The target is a CBS domain-containing protein from Glycomycetaceae, or possibly one domain of it: MATARDLMHSHAHCIQAHDTAGNAARMLAEHDIGALPICDAEGVIKGILTDRDLAIQVMAAGFDPEAFEVGDLPQQPILVLAEVDEDADLVLAKMSENQVRRVPVVEAGAVVGMISQADVALTMPEPIVGEVVGAVSASR

The starting binder is an antibody Fv: VH: EVQLVESGGGLVQPGGSLRLSCAASGFTISDSWMHWVRQAPGKGLEWVASIYVRNGITYYADSVKGRFTISADTSKNTAYLQMNSLRAEDTAVYYCARKEVGSSSAFDYWGQGTLVTVSS VL: DIQMTQSPSSLSASVGDRVTITCRASQSFVRPAAWYQQKPGKAPKLLIYSTDKLQSGVPSRFSGSRSGTDFTLTISSLQPEDFATYYCQQYFSGLVTFGQGTKVEIK

Predicted complex (target, then binder):
């Protein structure tokens, strides 16, 4: 059966809450990813930021990205995660139900990857892809 | 000068409702986190709720989830706490406080507080 | 989520003494810590932000430090106006936790 491990990019990077929005943007660009987990010193995930968060909450708001700490970005009340061995269908259901485009994947509390809407499109049967993309796009 | 003024406290029966206001001056609340912190008589500080004013995302302590709602009206430069289904343990002085968005600063300005008493 | 355990709960000291208050976080983290002073009948006043930075107008006898998950507030030479209760604070995004408080009494 397909699992979160099969859906994910396996080299997820993590940024610490005291790090800057500018460094977050550079990490997103360097690794060609649209979302970055925010972790503590032990590698435990505490939040997630997206390129949209940087554009809207930092740049459009007029804050200095070299001074803005990413731990001060507003987080959704529920952090949607997947366990590495979790059934892919359950992960996709969570994405649809919570209307999220990206889900961090964890193993024993540590971030091991990220699932994106694009990863779903490349991996899953076309009828399932249509359901997930439709639900996520409808959120906005 | 930065000021925060709470209002709306008072005596209310268990199960009742109150709405607290926190009127801000000297800064624009859309650039801030706004917080409510309460202190029961003779007790310590307890965080209640937070709002990121610019996009309206809110956070609540477990003790108040489902009963309290934090909100903000940027046109009035005012934050609010709607308190429903009040209980005796909600009796406290309620402070509002701000934190500037994006910095490592903390709650640099507080109001003087408004007393809420929940008693029959 | 994050618990802050503050100690001692109270202490007595003389003017001129060095006073140390400790706050331990329940998890390892790199988030900023803050310290507040509160006098009876008054709102809390920010003393230290970002673990070790003095808020404007706060006397230099106050300092903050960190070792691992332990955060410390130090008053190098206690003054009569330092009679108060002190609280540590942690936050991440909109989530906030205060320590239980330490009451400082002058002998």
């Amino acid at each position: 059966m397909a699992t979160a491990r099969d859906l994910m990019h396996s080299h997820a990077h993590c940024i610490q809450a005291h790090d800057t929005a500018g460094n977050a943007a550079r990490m997103l660009a360097e690794h060609d990813i649209g979302a970055l987990p925010i972790c503590d010193a032990e590698g435990v995930i505490k939040g997630i930021l997206t390129d949209r968060d940087l554009a809207i909450q930092v740049m459009a708001a007029g804050f200095d990205p070299e001074a803005f700490e990413v731990g001060d970005l507003p987080q959704q009340p529920i952090l949607v995660l997947a366990e590495v061995d979790e059934d892919a269908d359950l992960v996709l259901a969570k994405m649809s139900e919570n209307q999220v485009r990206r889900v961090p994947v964890v193993e024993a509390g540590a971030v091991v990857g990220m699932i994106s809407q694009a990863d779903v499109a490349l991996t899953m049967p076309e009828p399932i892809v249509g359901e997930v993309v439709g639900a996520v796009s409808a959120s906005r | 000068e930065v000021q925060l003024v709470e209002s709306g406290g008072g005596l209310v029966q268990p199960g009742g409702s109150l709405r607290l206001s926190c009127a801000a001056s000297g800064f624009t609340i859309s650039d801030s986190w706004m917080h409510w912190v309460r202190q029961a008589p003779g007790k310590g500080l307890e965080w209640v709720a937070s709002i990121y004013v610019r996009n309206g995302i809110t956070y609540y302590a477990d003790s108040v989830k489902g009963r309290f709602t934090i909100s903000a009206d940027t046109s009035k430069n005012t934050a609010y706490l709607q308190m429903n289904s009040l209980r005796a343990e909600d009796t406290a002085v309620y402070y509002c406080a701000r934190k500037e968005v994006g910095s490592s600063s903390a709650f640099d300005y507080w109001g003087q507080g408004t007393l809420v008493t929940v008693s029959s | 989520d994050i618990q802050m355990t503050q100690s001692p709960s109270s202490l007595s000291a003389s003017v001129g003494d060095r006073v140390t208050i400790t706050c331990r976080a329940s998890q390892s983290f790199v988030r900023p810590a803050a310290w507040y002073q509160q006098k009876p009948g008054k709102a809390p006043k920010l003393l230290i932000y970002s673990t070790d930075k003095l808020q404007s107008g706060v006397p230099s006898r106050f300092s903050g430090s960190r070792s691992g998950t332990d955060f410390t507030l130090t008053i190098s030479s206690l003054q009569p106006e330092d009679f108060a209760t002190y609280y540590c604070q942690q936050y991440f995004s909109g989530l906030v936790t205060f320590g239980q408080g330490t009451k400082v009494e002058i002998k």

Binder residues are marked HC (heavy chain) or LC (light chain), and unmarked residues belong to the target. Numbering runs sequentially along each chain and follows no antibody scheme. All structures and shifts in binding are computed, not measured.

The site centres on the target's loops and short helix from Phe63 to Pro77. HC Lys99 forms a salt bridge with Asp72, HC Trp33 hydrogen-bonds to Asp72 and rests against Pro74, and HC Val101 meets Phe63 and Phe68. The light chain covers Gly71, Gln75 and the neighbouring surface around Glu42 and Lys46. Each step alters the running best, which at first is the starting design.

Step 1. LC Ser28, in CDR-L1, lies against Glu42 and hydrogen-bonds to it. What would you expect LC S28R to do to the strength of binding, if anything?

Prediction: Probably weaken it greatly. No reliable bound arrangement emerges. Arginine looks like a natural partner for glutamate, but this position may have room only for a small side chain.

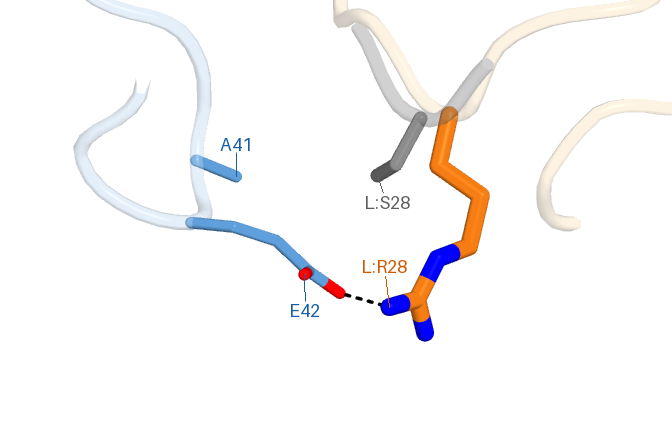
LC S28R near Ala41 and Glu42, with the old side chain gray, the new one orange and target residues blue. Here and below, any dashes link polar atoms that lie close in one sampled model; only those that persist from model to model count as bonds in the text.

Step 2. HC Tyr59, in CDR-H2, hydrogen-bonds to the Gln75 backbone. In CDR-H3, the backbone of HC Gly102 bonds to Asp72 and the Glu69 backbone. What consequence do you predict for target engagement from HC Y59N/G102Y?

Prediction: Probably much weaker engagement. The antibody's placement becomes uncertain. Asparagine may fall short of Gln75, or a ring replacing glycine may disrupt the close backbone pairing.

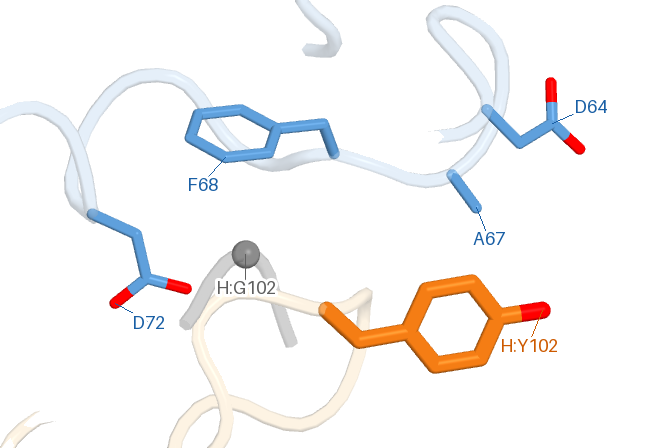
HC G102Y with Asp64, Ala67, Phe68 and Asp72.

Step 3. HC Tyr52, in CDR-H2, hydrogen-bonds to Gln57 and leans on Pro74. Is binding gained or reduced with HC Y52R?

Prediction: Sharply reduced. There is no dependable complex to inspect. Aromatic rings pack well against proline, and a flexible, charged arginine is probably a poor substitute.

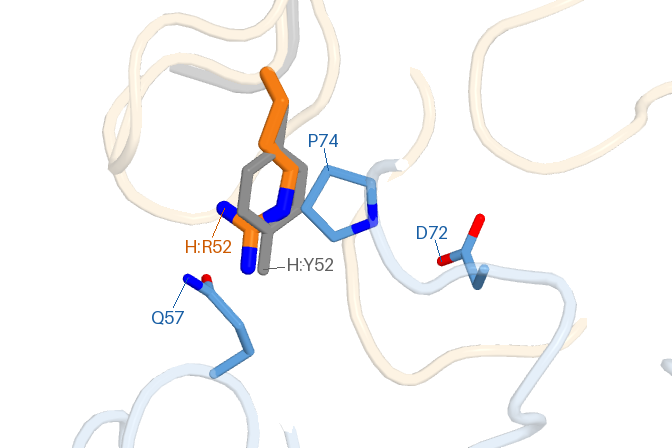
HC Y52R, laid onto the earlier design's pose, with Gln57, Asp72 and Pro74.

Step 4. HC Ser104, in CDR-H3, only grazes Glu69, while LC Ser28 bonds to Glu42. Is HC S104R/LC S28Y worth pursuing for binding?

Prediction: No, it is expected to bind far worse. Its contacts cannot be assigned with confidence. Crowding at LC position 28 would agree with step 1, though either change could be responsible.

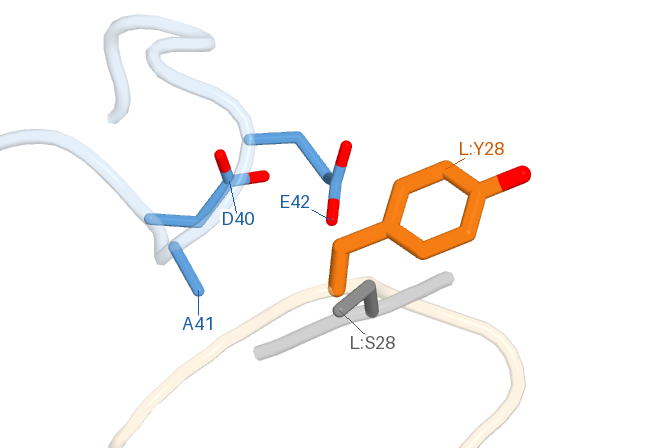
LC S28Y beside Asp40, Ala41 and Glu42.

Step 5. HC Tyr59 bonds to the Gln75 backbone, and HC Lys99, in CDR-H3, pairs with Asp72. Does HC Y59V/K99E represent an improvement in binding?

Prediction: No, a large computed regression. No trustworthy pose results. Glutamate would probably repel Asp72, and valine lacks a hydroxyl to offer Gln75, so both changes are suspect.

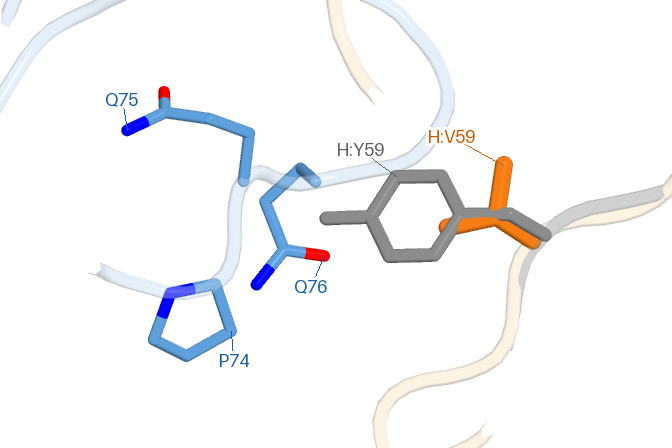
HC Y59V, laid onto the earlier design's pose, with Pro74, Gln75 and Gln76.

Step 6. In CDR-L1, LC Gln27 hydrogen-bonds to Lys46 and LC Phe29 brushes Asp40. What, if anything, would you expect LC Q27E/F29L to do to binding strength?

Prediction: Probably strengthen it, and both changes enter the running best. LC Glu27 forms a salt bridge with Lys46, while LC Leu29 stays marginal. The loop's other contacts shift: LC Ser28 trades its Glu42 bond for a backbone bond to Lys46, LC Val30 moves from Ala41 to Lys46, and LC Arg31 settles against Gly71. LC Ser93 loses its backbone bond to Gly71. The new charge pair is a plausible cause, but neither change is tested alone.

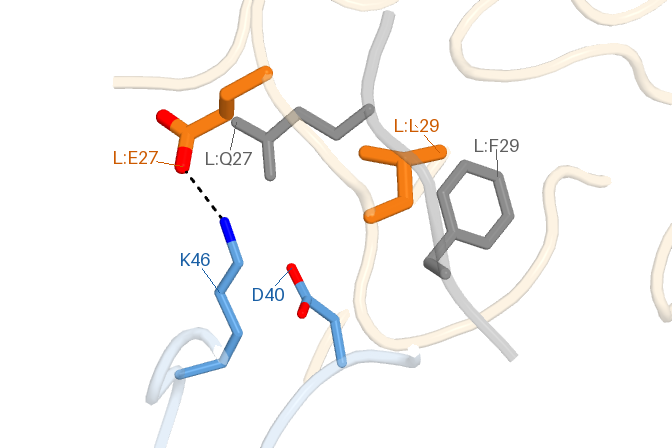
LC Q27E/F29L with Asp40 and Lys46.

Step 7. HC Ser103, in CDR-H3, skims Glu69 and Asp72. LC Arg31, in CDR-L1, forms a salt bridge with Glu69 and contacts Gly71. How do you predict HC S103H/LC R31E affects engagement?

Prediction: Probably weaker engagement. HC His103 just reaches Asp72, and LC Glu31 pairs with Lys46, which loses its contacts with LC Ser28 and LC Val30. Gains elsewhere apparently fail to repay those losses and the missing Glu69 bridge.

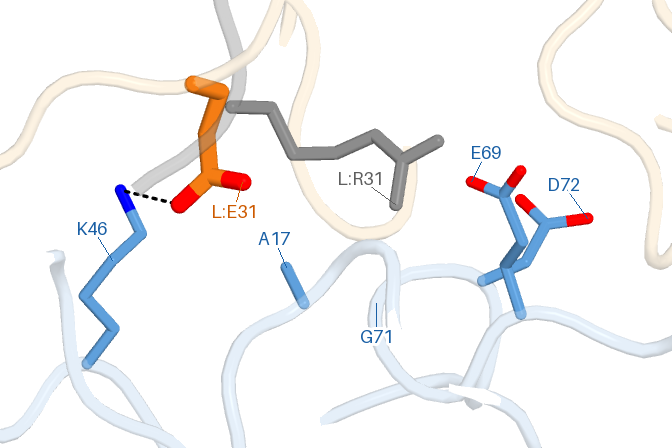
LC R31E among Ala17, Lys46, Glu69, Gly71 and Asp72.

Step 8. HC Ser104 hardly meets Glu69, whereas LC Phe92, in CDR-L3, nestles among Lys46, Gly47, Gly71 and Gln75. Is binding gained or reduced with HC S104R/LC F92Y?

Prediction: Greatly reduced. Yet HC Arg104 forms a salt bridge with Glu69, and LC Tyr92 hydrogen-bonds to the Lys46 backbone. LC Ser28 loses its Lys46 bond and LC Arg31 leaves Gly71, but the contacts do not readily explain so large a drop.

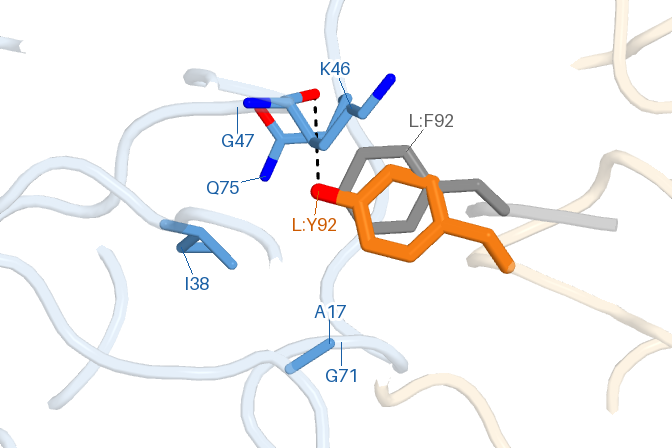
LC F92Y with Ala17, Ile38, Lys46, Gly47, Gly71 and Gln75.

Step 9. HC Tyr52 rests on Pro74, and LC Ser28 now bonds to Asp40 and, through its backbone, Lys46. Is HC Y52G/LC S28I worth pursuing?

Prediction: No, modelled binding is far worse. HC Gly52 makes no lasting contact, and LC Ile28 lies against Asp40 and Glu42 without the hydrogen bonds. Despite some new contacts, HC Trp33 leaves Pro74, and heavy-chain bonds to the Gln75 and Glu69 backbones disappear. Removing the ring may unsettle its neighbours, while isoleucine probably suits the acidic patch poorly.

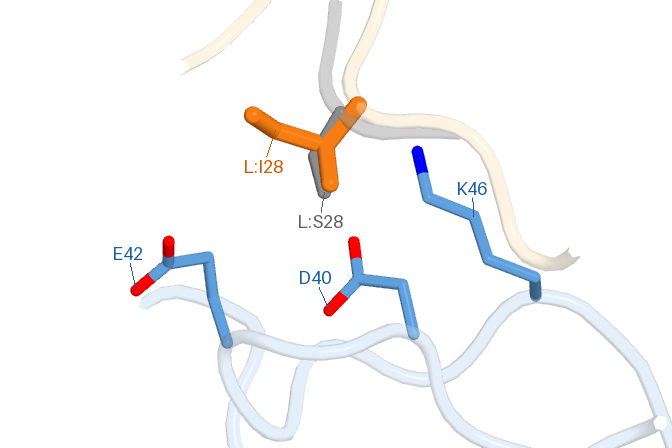
LC S28I near Asp40, Glu42 and Lys46.

Step 10. LC Arg31 engages Glu69 and Gly71. LC Ser93, in CDR-L3, hydrogen-bonds to the backbones of Leu73 and Gln75. Does LC R31F/S93P improve binding?

Prediction: No, a steep regression is expected. LC Phe31 lies against Ala17, Asp40 and Lys46, and LC Pro93 only grazes Gly71 and Leu73. LC Glu27 also loses its salt bridge. Nonpolar packing seems unable to replace these polar links.

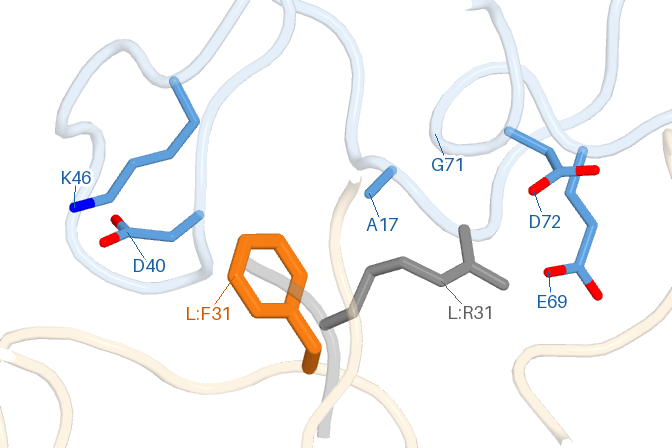
LC R31F with Ala17, Asp40, Lys46, Glu69, Gly71 and Asp72.

Step 11. HC Tyr52 covers Pro74, and LC Leu29 lightly touches Asp40. What would you expect HC Y52L/LC L29F to do to binding?

Prediction: Probably weaken it severely. HC Leu52 still meets Pro74, and the restored LC Phe29 brushes Lys46. A salt bridge appears between LC Arg66 and Glu42, but as in step 9, HC Trp33 leaves Pro74 and HC Gly102 loses its Glu69 bond. This suggests that the tyrosine supports nearby contacts, although the light-chain reversal may also cost something.

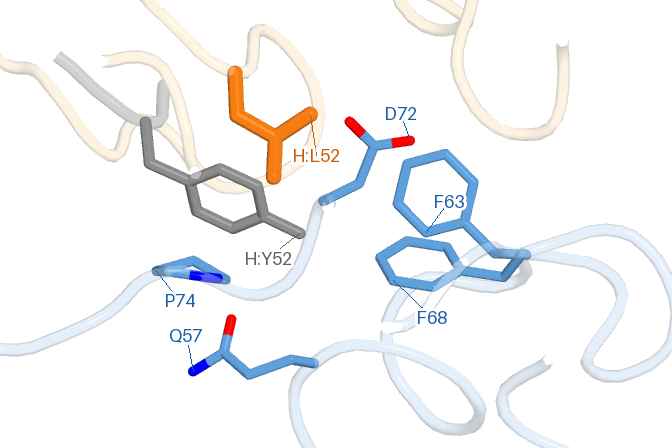
HC Y52L with Gln57, Phe63, Phe68, Asp72 and Pro74.

Step 12. HC Tyr59 and LC Ser93 both bond to the Gln75 backbone, the serine also to that of Leu73. What follows for engagement from HC Y59M/LC S93K?

Prediction: Probably far weaker engagement. The complex is too uncertain to read. Both hydroxyls are gone, and lysine may be too long to fit so close to the target backbone.

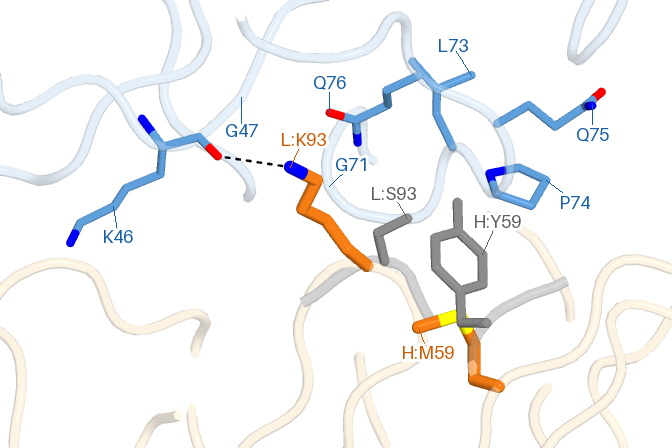
HC Y59M/LC S93K with Lys46, Gly47, Gly71, Leu73, Pro74, Gln75 and Gln76.

Step 13. HC Tyr59 holds the Gln75 backbone, and HC Ser104 sits at the edge of Glu69. Is binding gained or reduced with HC Y59R/S104R?

Prediction: Reduced by a wide margin. No convincing placement is found. Every variant replacing HC Tyr59 shares this fate, which suggests that it matters, though each carries a second change.

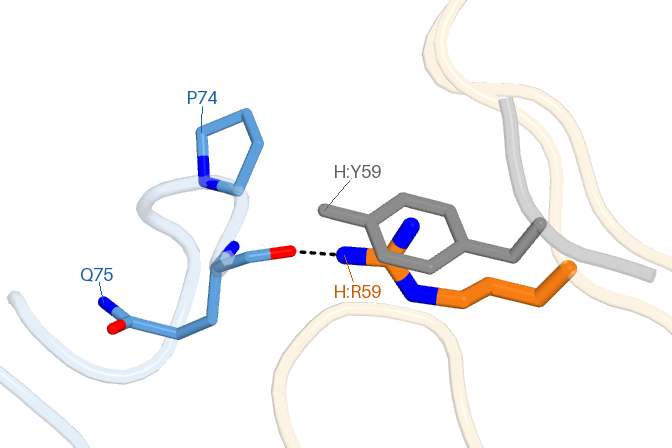
HC Y59R beside Pro74 and Gln75.

Step 14. HC Val101, in CDR-H3, presses against Phe63 and Phe68, while LC Ser93 bonds to Leu73 and Gln75. Is HC V101G/LC S93A worth pursuing for binding?

Prediction: No, it is expected to bind much worse. Its position on the target is unresolved. Glycine presumably vacates the hydrophobic patch, and alanine, though small, cannot supply serine's side-chain hydrogen bonds.

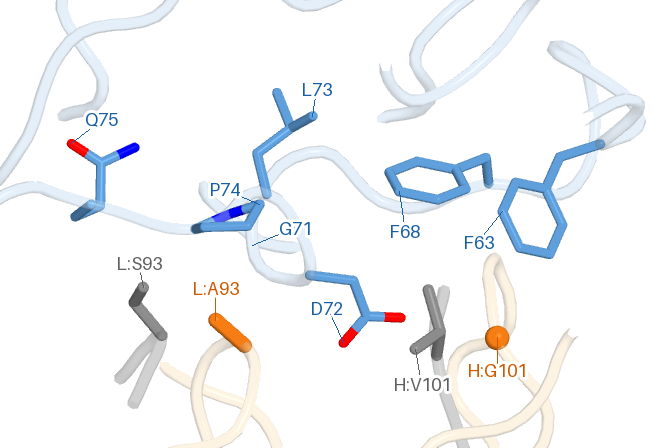
HC V101G/LC S93A with Phe63, Phe68 and Gly71 through Gln75.

Step 15. HC Ile57, in CDR-H2, sits against Pro74. Does HC I57F represent an improvement in binding?

Prediction: Yes, a computed improvement, and the change joins the running best. HC Phe57 makes only glancing contact with Pro74, Gln75 and Gln76. The gain belongs to this single change, but those contacts do not explain it.

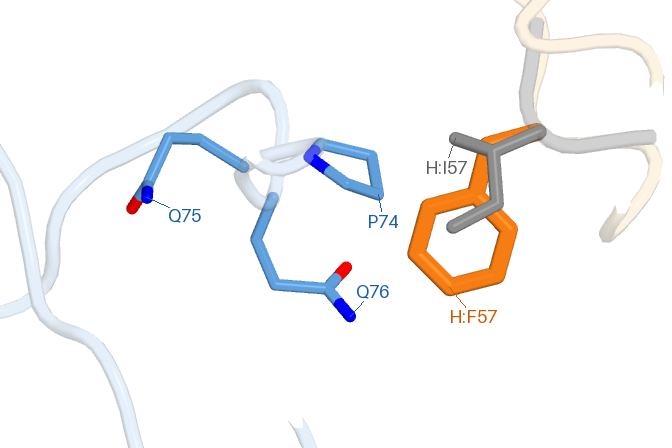
HC I57F beside Pro74, Gln75 and Gln76.

The best design overall carries HC I57F and LC Q27E/F29L, has a confidently modelled interface, and is predicted to bind far better than the start: VH: EVQLVESGGGLVQPGGSLRLSCAASGFTISDSWMHWVRQAPGKGLEWVASIYVRNGFTYYADSVKGRFTISADTSKNTAYLQMNSLRAEDTAVYYCARKEVGSSSAFDYWGQGTLVTVSS VL: DIQMTQSPSSLSASVGDRVTITCRASESLVRPAAWYQQKPGKAPKLLIYSTDKLQSGVPSRFSGSRSGTDFTLTISSLQPEDFATYYCQQYFSGLVTFGQGTKVEIK

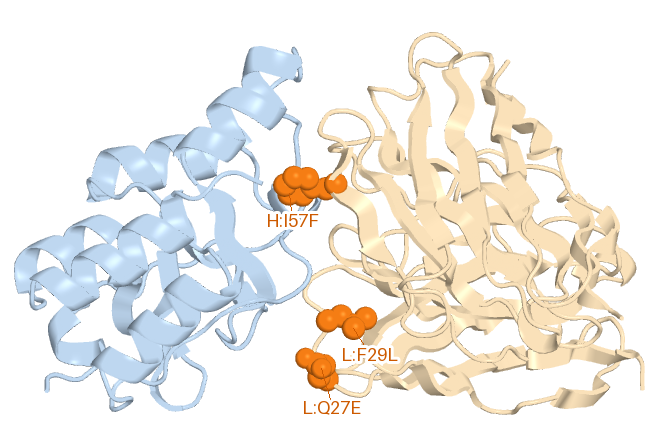
The whole final complex, with the target pale blue, the binder pale orange and side chains that differ from the start as orange spheres.

The predictions favor a binder that preserves the heavy-chain core: HC Lys99 and HC Trp33 at Asp72, aromatic HC Tyr52 on Pro74, hydrophobic HC Val101 against Phe63 and Phe68, and HC Gly102 along the Glu69 backbone. They also favor the hydroxyl-bearing HC Tyr59 and LC Ser93 at the Gln75 backbone, and phenylalanine over isoleucine at HC position 57.

Around Lys46, the favored arrangement has acidic LC Glu27, accompanied by LC Leu29, with small, polar LC Ser28 and nonpolar LC Val30 and LC Phe92. Basic LC Arg31 complements Glu69. Much of this rests on paired changes, so individual roles remain inferences.

The predictions disfavor bulk at LC position 28, loss of either interface tyrosine in CDR-H2, and variants that reverse a salt-bridging charge or carry HC Arg104. An extra salt bridge is no guarantee of better predicted binding when established contacts are lost along the way.